# Minibinder mutants against a VOC family protein

The target was a VOC family protein from a Rhodospirillales bacterium.

Target sequence: MADGAHFTWNELMTRDVEAARTFYKELLGWTYYEKDMGEGDNYTVFLSGSKEVAGLFDINDKQFDGIPNHWFAYISVTDVDAAVVKVEASGGKVLRPCFDVPEVGRIAVIADSTGAAVGIYTQAAPG

Starting binder sequence: MELPEVLAELVEIARAYAEEGDPDEAARKFEEKKESIPHEIRAEIIRRLWEKLGAQGVYYYLEFDYFVETATPEDIAEFIEALESI

The predicted pose of the binder on its target:
């Protein structure tokens, strides 16, 4: 049985990781743990109770200068390669073609027909 | 160099692609120009593209080689217009 497409992950892109951790703890009671992404990069995973609810990514690296702090959403789809083929015909744009992220899945970045960017992805085989 | 000069050059590169249609050369020239841009000017271009077109505009700039490979003439014109207006 195939599930329909649905939002499966959201992540906050921010220059002040500590302020974000404090804000969401105070507002929502979220806690967190850090995931070592290698090479000095750490990724924050927010928890609501025991449930992982969002990511937090540090955009202080100079390559991100100019980009404001923002939330970025991901929609899980059955076959991201098939979905991407249909994006332009549906009035959207493929902003970044499909690429593999180890242990996560296969991701593309698109803009919908209104210009709003969103990630779409097919989850890696269950582990 | 100054922001208006940088933007004019980027527009020239993108417009030349629209007229000649060689995406490999356009990507190469755009990337070479991006590498020459002072950091503060690059950040300002990104900030203004985000304001004008959102993340979509920033991806066009950052992933220009992919953009020109797949863009329609209308896509290129939209990007050029954005670069000229910021």
């Amino acid at each position: 049985m195939a599930d329909g497409a649905h939002f499966t992950w959201n992540e906050l892109m921010t220059r002040d990781v500590e302020a974000a951790r404090t804000f969401y703890k105070e507002l929502l009671g979220w806690t967190y743990y850090e995931k070592d992404m290698g090479e000095g990069d750490n990724y924050t995973v927010f928890l609501s109770g025991s449930k992982e609810v969002a990511g937090l990514f540090d955009i202080n690296d100079k390559q991100f200068d100019g980009i404001p702090n923002h939330w970025f959403a991901y929609i899980s789809v059955t076959d991201v390669d098939a979905a991407v083929v249909k994006v332009e015909a549906s009035g959207g744009k493929v902003l970044r073609p499909c690429f593999d992220v180890p242990e996560v899945g296969r991701i593309a970045v698109i803009a919908d027909s209104t210009g709003a960017a969103v990630g779409i992805y097919t989850q890696a085989a269950p582990g | 160099m100054e922001l208006p000069e940088v933007l004019a050059e980027l527009v020239e590169i993108a417009r030349a692609y629209a007229e000649e249609g060689d995406p490999d050369e356009a990507a190469r020239k755009f990337e070479e120009k991006k590498e020459s841009i002072p950091h503060e000017i690059r950040a300002e271009i990104i900030r203004r593209l985000w304001e004008k077109l959102g993340a979509q505009g920033v991806y066009y700039y950052l992933e220009f080689d992919y953009f020109v490979e797949t863009a329609t003439p209308e896509d290129i014109a939209e990007f050029i217009e954005a670069l000229e207006s910021i």

All structures and binding effects described here were predicted by computation, not measured.

1. Ile46Met changed a residue in the binder's third helix that packed against Gly66 and Ile67 in a target loop. The mutant scored below the starting design, which remained the incumbent. Methionine reached the same residues, while binder Tyr60 lost contact with target Leu95. A flexible side chain may have fitted this loop less snugly than branched isoleucine.

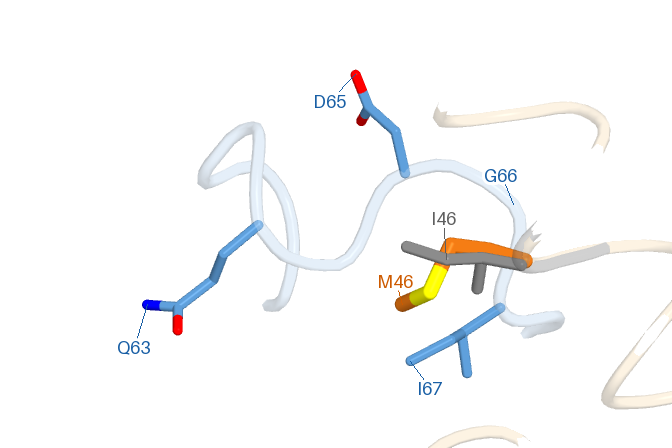
Ile46Met beside target Asp65, Gly66 and Ile67, with the old side chain gray, the new one orange and target residues blue. Here and below, any dashes link polar atoms that lie close in one sampled model; a bond that most other predictions lack is treated as absent in the text.

2. Arg42Lys + Ile46Val + Arg47Ile + Tyr59Gln altered helices 3 and 4. Arg42 had grazed target Lys62, Ile46 and Arg47 had rested on the target's Gly66 loop, and Tyr59 had covered target Leu95, Arg96 and Val109. The mutant fell far below the incumbent in silico, with no reliable binding mode. Removing an aromatic ring from a largely hydrophobic patch was a plausible cause, although no mutation was isolated.

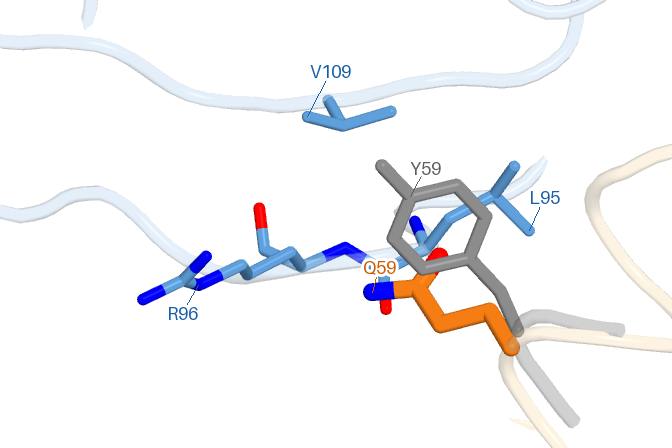
Tyr59Gln laid onto the incumbent's pose, with target Leu95, Arg96 and Val109.

3. Ala14Leu enlarged a helix 1 residue that had no persistent contact with the target. It was predicted to strengthen binding and became the incumbent. Leu14 also stayed off the target, so the contacts did not explain the gain; better packing within the binder was one possibility. Binder Tyr60 again left target Leu95, suggesting that this contact was dispensable.

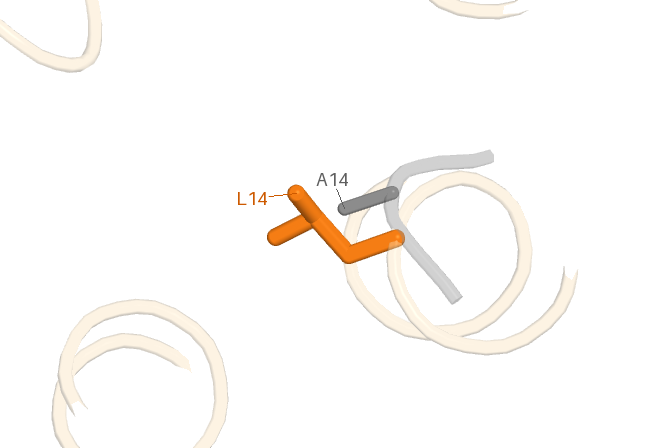
Ala14Leu, with no target residue close enough to be drawn.

4. Tyr66Phe removed the hydroxyl from a helix 5 ring that lay against target Val94, Leu95 and Pro97. The mutant scored level with the incumbent and was not kept. Phenylalanine preserved the same packing, so the hydroxyl seemed to add little on this nonpolar surface.

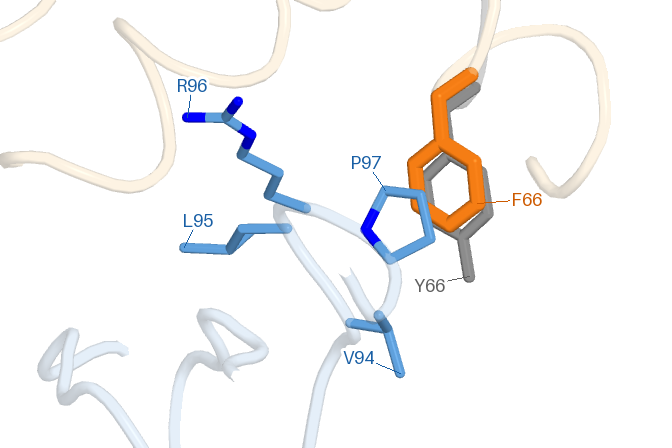
Tyr66Phe with target Val94, Leu95, Arg96 and Pro97.

5. Glu2Ser replaced a loop residue near the binder's N-terminus that made no steady target contact. Predicted binding was essentially unchanged, and Glu2 stayed. Serine was also outside the interface, where losing the charge apparently mattered little.

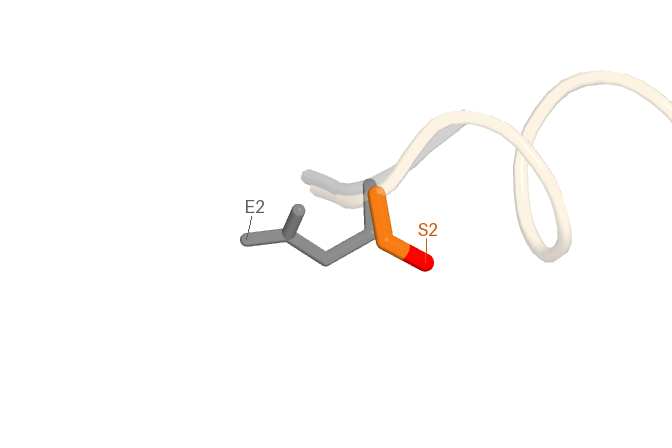
Glu2Ser, with no target residue within drawing range.

6. His39Tyr + Ala43Met + Tyr66Ile + Asp75Glu spanned the interface. In helix 3, His39 had touched target Lys62 and hydrogen-bonded to target Asp65, which Ala43 also contacted. Tyr66 had covered the target's Val94 patch, and Asp75 in helix 6 had formed a salt bridge with target Lys93. The mutant was expected to be a much weaker binder and could not be placed with confidence. Losing the histidine's hydrogen bond, losing the ring at 66 or lengthening the acid could each have contributed.

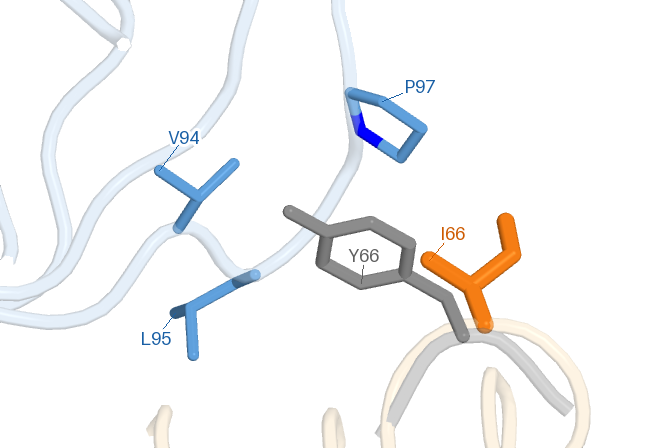
Tyr66Ile overlaid on the incumbent's pose, with target Val94, Leu95 and Pro97.

7. Trp50Arg + Ala55Val + Gln56Lys + Asp75Asn included the helix 3 tryptophan that lay on target Ile67, Pro68 and His70. In helix 4, Ala55 had brushed target Ala117 and Gln56 had packed on target Leu95 and Ala111, while Asp75 had paired with target Lys93. The combination underperformed badly in silico, and its docking was uncertain. It put positive charges on mostly nonpolar surfaces and neutralized the salt bridge partner, any of which may have hurt.

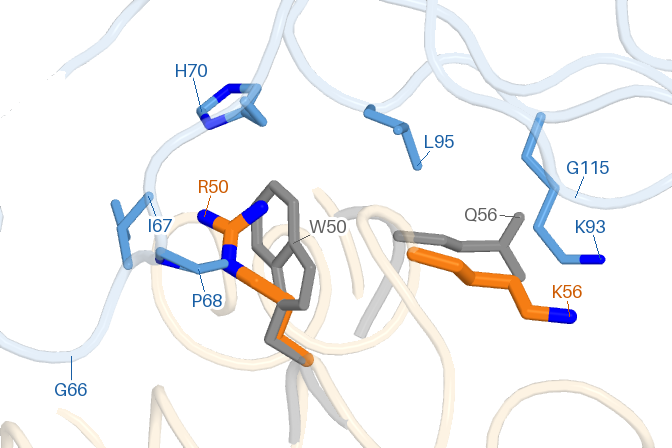
Gln56Lys and Trp50Arg laid onto the incumbent's pose, with target Ile67, Pro68, His70, Lys93 and Leu95.

8. Ile46Thr + Gln56Asn + Glu63Met + Tyr66Arg changed Ile46 on the target's Gly66 loop and Gln56 and Tyr66 around target Leu95. Glu63, in a binder loop, had only skimmed target Leu95 and Arg96. Binding was predicted to weaken sharply, and no dependable complex emerged. Smaller or more polar side chains probably suited the hydrophobic contacts poorly, and Arg66 would have brought a like charge toward target Arg96.

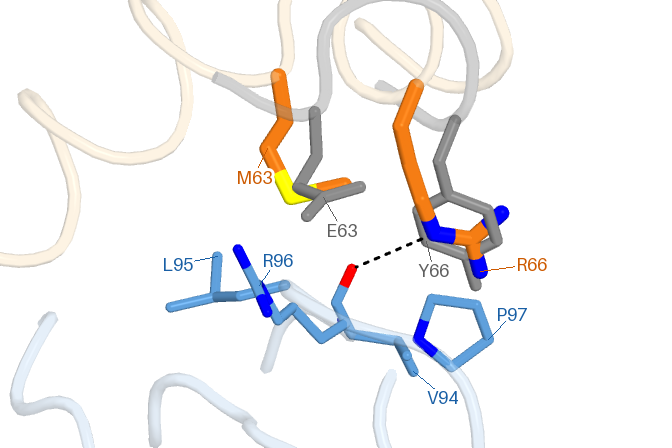
Tyr66Arg and Glu63Met with target Val94, Leu95, Arg96 and Pro97.

9. Arg47Asn + Gln56Pro replaced the residues resting on target Gly66 and on target Leu95 and Ala111, respectively. The pair scored about the same as the incumbent and was not adopted. Asn47 hydrogen-bonded to the backbone of target Gly66, while Pro56 kept target Leu95 but lost Ala111. Binder Tyr59 and Glu63 engaged target Arg96, binder Tyr60 hydrogen-bonded to target Lys93, and binder Tyr66 slipped off target Leu95. Gains and losses may have cancelled.

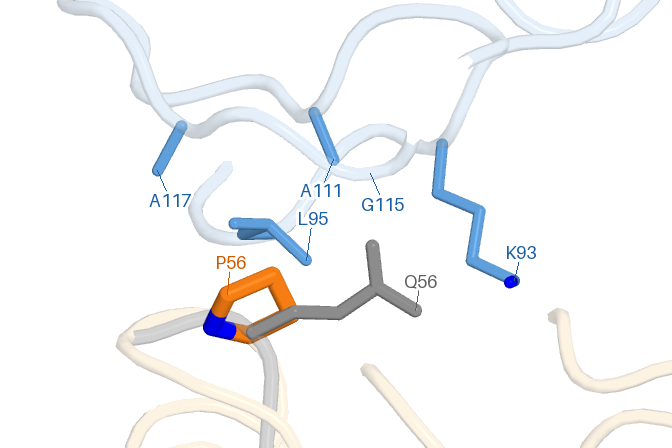
Gln56Pro with target Lys93, Leu95 and Ala111.

10. Ile46His + Trp50Tyr + Ala55Lys + Val58Ile changed the binder residues gathered around target Ile67, along with the alanine near target Ala117. The mutant underperformed the incumbent in silico. His46 hydrogen-bonded to the backbone of target Asp65 but left target Ile67, and Tyr50 no longer reached target His70. Lys55 hydrogen-bonded to that histidine and packed on target Phe72 and Ala117, while Ile58 stayed on target Ile67. The new polar bonds seemingly did not repay the lost packing.

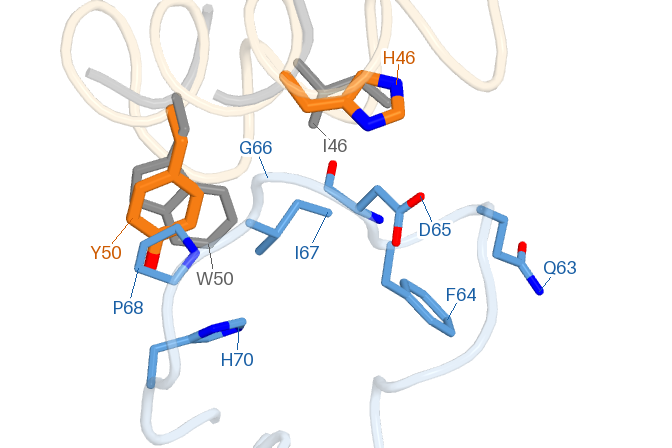
Ile46His and Trp50Tyr with target Asp65, Gly66, Ile67, Pro68 and His70.

11. Tyr59Lys + Tyr66Leu exchanged the rings flanking target Leu95, of which Tyr59 had also touched target Val109 and Tyr66 target Val94 and Pro97. The mutant scored far below the incumbent, without a trustworthy pose. This patch probably needed broad aromatic cover, and a lysine near target Arg96 may have added repulsion. The two effects could not be separated.

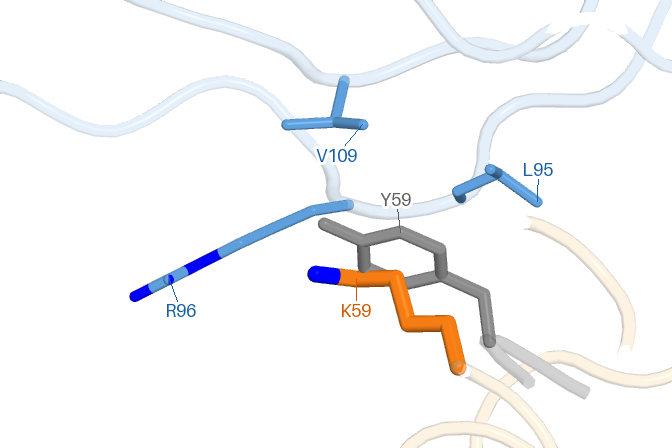
Tyr59Lys with target Leu95, Arg96 and Val109.

12. Ala55Ile extended the helix 4 side chain that had just reached target Ala117. It made no clear difference in silico, so the incumbent stood. Ile55 packed on target Phe72 and Ala117, and binder Tyr59 and Glu63 engaged target Arg96, but binder Tyr66 lost target Leu95. There was apparently room at position 55, though filling it was not enough alone.

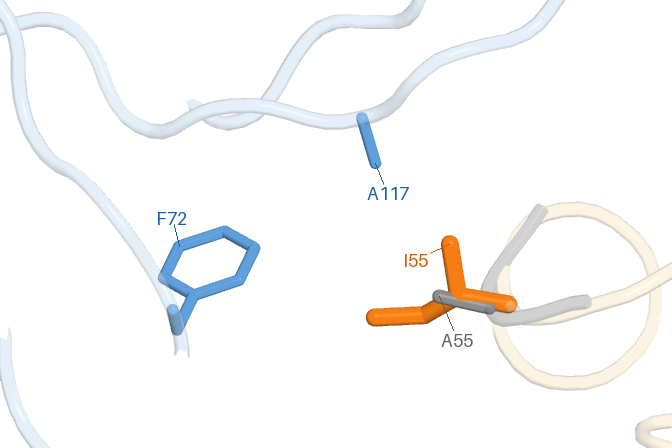
Ala55Ile with target Phe72 and Ala117.

13. Tyr60Phe + Glu63Leu + Tyr66Arg + Asp75Glu affected the face opposite the target's Lys93 strand. Tyr60 and Asp75 had contacted that lysine, Glu63 had lain near target Arg96, and Tyr66 had covered target Val94, Leu95 and Pro97. A much weaker binder was expected, and its placement was unreliable. As in mutant 8, the ring at 66 became a cation and the acid at 63 disappeared, a likely poor match for a hydrophobic patch bordered by basic residues.

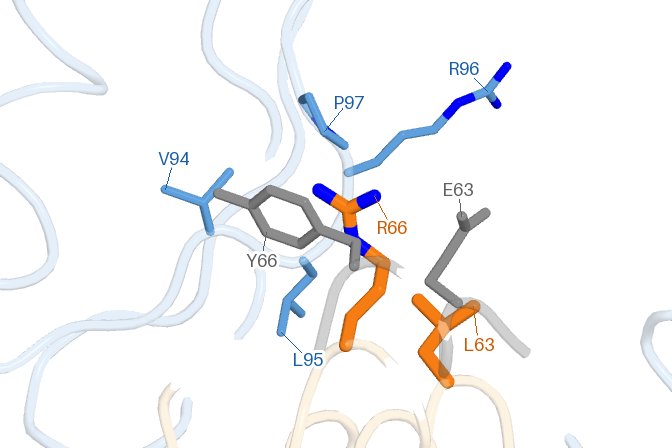
Tyr66Arg and Glu63Leu with target Val94, Leu95, Arg96 and Pro97.

14. His39Asp + Ala43Lys changed the helix 3 residues on target Asp65, where His39 had made a hydrogen bond while also touching target Lys62. The pair was predicted to weaken binding. Asp39 formed a salt bridge with target Lys62 but gave up target Asp65, against which Lys43 packed without a salt bridge. Binder Arg42 also came close to the like-charged target Lys62. That repulsion and the missing hydrogen bond may have outweighed the new ion pair.

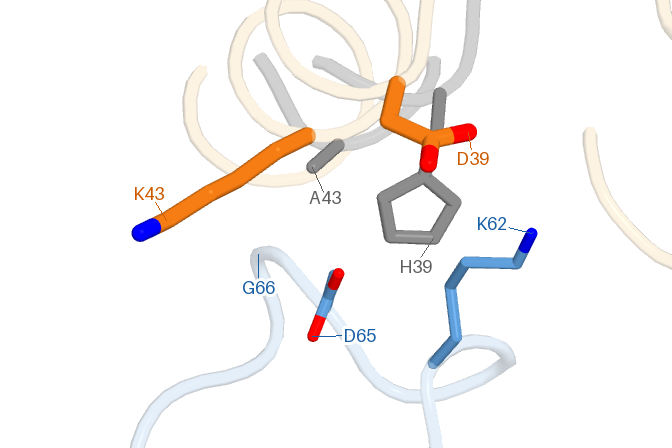
His39Asp and Ala43Lys with target Lys62, Asp65 and Gly66.

15. Ala43Phe + Ala55Glu + Val58Pro + Glu63Gln replaced residues touching target Asp65 and Ile67 (Ala43 and Val58) and grazing target Ala117 and Arg96 (Ala55 and Glu63). The mutant scored well below the incumbent, a large drop. Phe43 nonetheless added target Gly66, Glu55 hydrogen-bonded to target His70, and binder Arg42 paired with target Asp65, although binder His39 left target Lys62. These contacts hardly explained the drop. Pro58 still touched target Ile67 but may have strained helix 4.

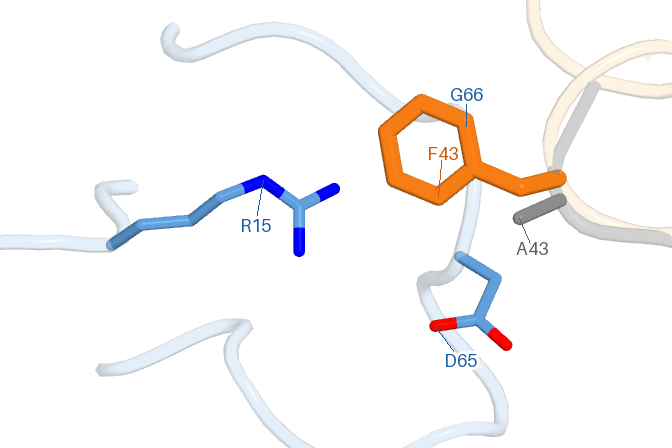
Ala43Phe with target Arg15, Asp65 and Gly66.

16. Ala55Ile + Gln56Ile + Tyr61Phe + Glu69Arg combined changes near target Ala117 (Ala55) and on target Leu95 and Ala111 (Gln56) with two outside the interface. The mutant outperformed the incumbent in silico, and all four mutations were carried forward. Ile55 packed on target Phe72, Ile56 added target Gly115 to the earlier contacts, and Phe61 and Arg69 stayed off the target. Binder Tyr59 packed on target Arg96 and binder Glu63 formed a salt bridge with it, but both had done so in neutral mutants 9 and 12. A hydrophobic residue at 56 plausibly suited its nonpolar surroundings, though Gln56Ile was never tested alone.

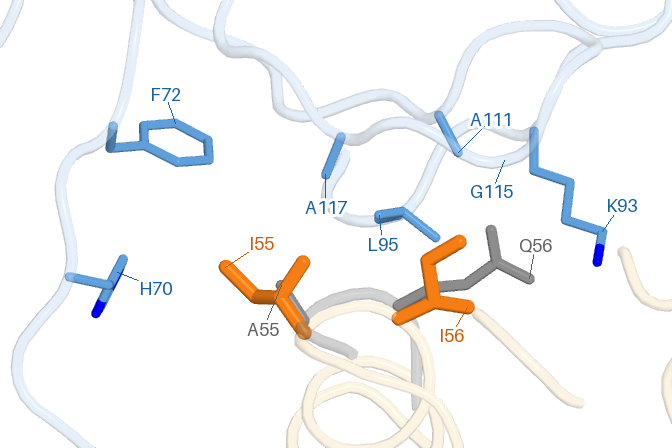
Gln56Ile and Ala55Ile with target Phe72, Leu95, Ala111, Gly115 and Ala117.

17. Ile37Met + Ile76Leu altered a loop residue and a helix 6 residue, neither in steady contact with the target. The mutant scored above the incumbent and replaced it. The new side chains also stayed clear of the target, but binder Ile46 gained packing on target Ile67 and binder Asp75 on target Lys93. Internal repacking may have settled these interface residues.

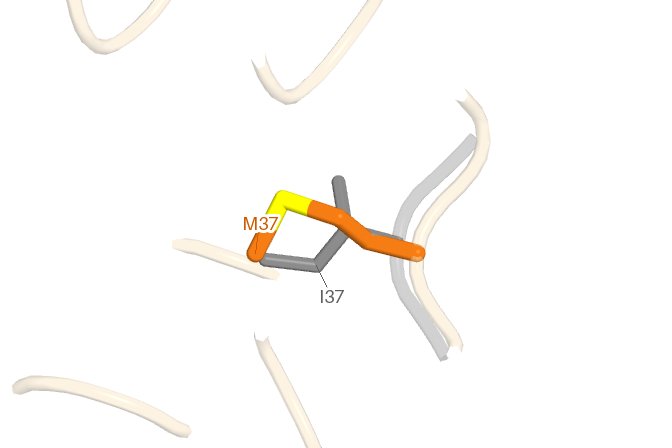
Ile37Met, with no target residue near enough to be shown.

Mutant 17 was the best design overall, carrying Ala14Leu + Ile37Met + Ala55Ile + Gln56Ile + Tyr61Phe + Glu69Arg + Ile76Leu. It was expected to be a much stronger binder than the starting design, and its interface was predicted with confidence.

Final binder sequence: MELPEVLAELVEILRAYAEEGDPDEAARKFEEKKESMPHEIRAEIIRRLWEKLGIIGVYYFLEFDYFVRTATPEDLAEFIEALESI

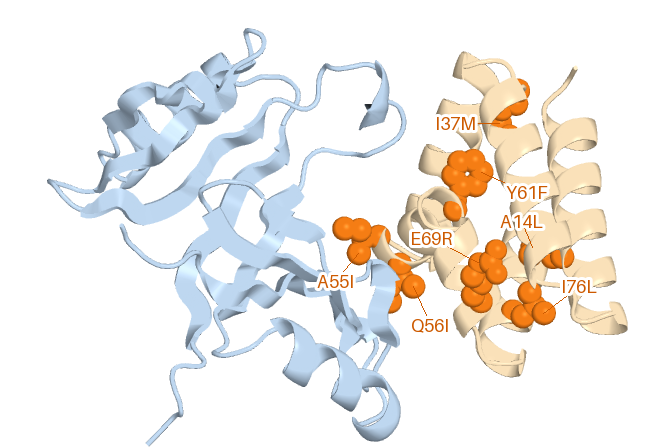
The final complex, with the target pale blue, the binder pale orange and side chains that differ from the start as orange spheres.

For this target, the predictions favored hydrophobic cover of two areas. Around target Val94, Leu95, Pro97 and Val109, they favored aromatic rings at binder positions 59 and 66, with tyrosine or phenylalanine serving at 66. Binder Ile55 and Ile56 extended this face toward target Phe72 and Ala111. On the target's Gly66 to His70 stretch, the preferred binder residues were Ile46, Trp50 and Val58. At the edges, the best design matched binder His39 with target Asp65, and the binder's acidic Glu63 and Asp75 with target Arg96 and Lys93. Changes outside the interface also helped, presumably through the binder's own packing.

The predictions disfavored nonaromatic residues at binder positions 59 and 66, every replacement tried at 46, and trading hydrophobic packing for polar bonds. Proline at 58 and changes to His39, Trp50 or Asp75 also appeared only in mutants that scored lower. Apart from Ile46Met, these warnings came from combined mutations, so the cost of each remained uncertain.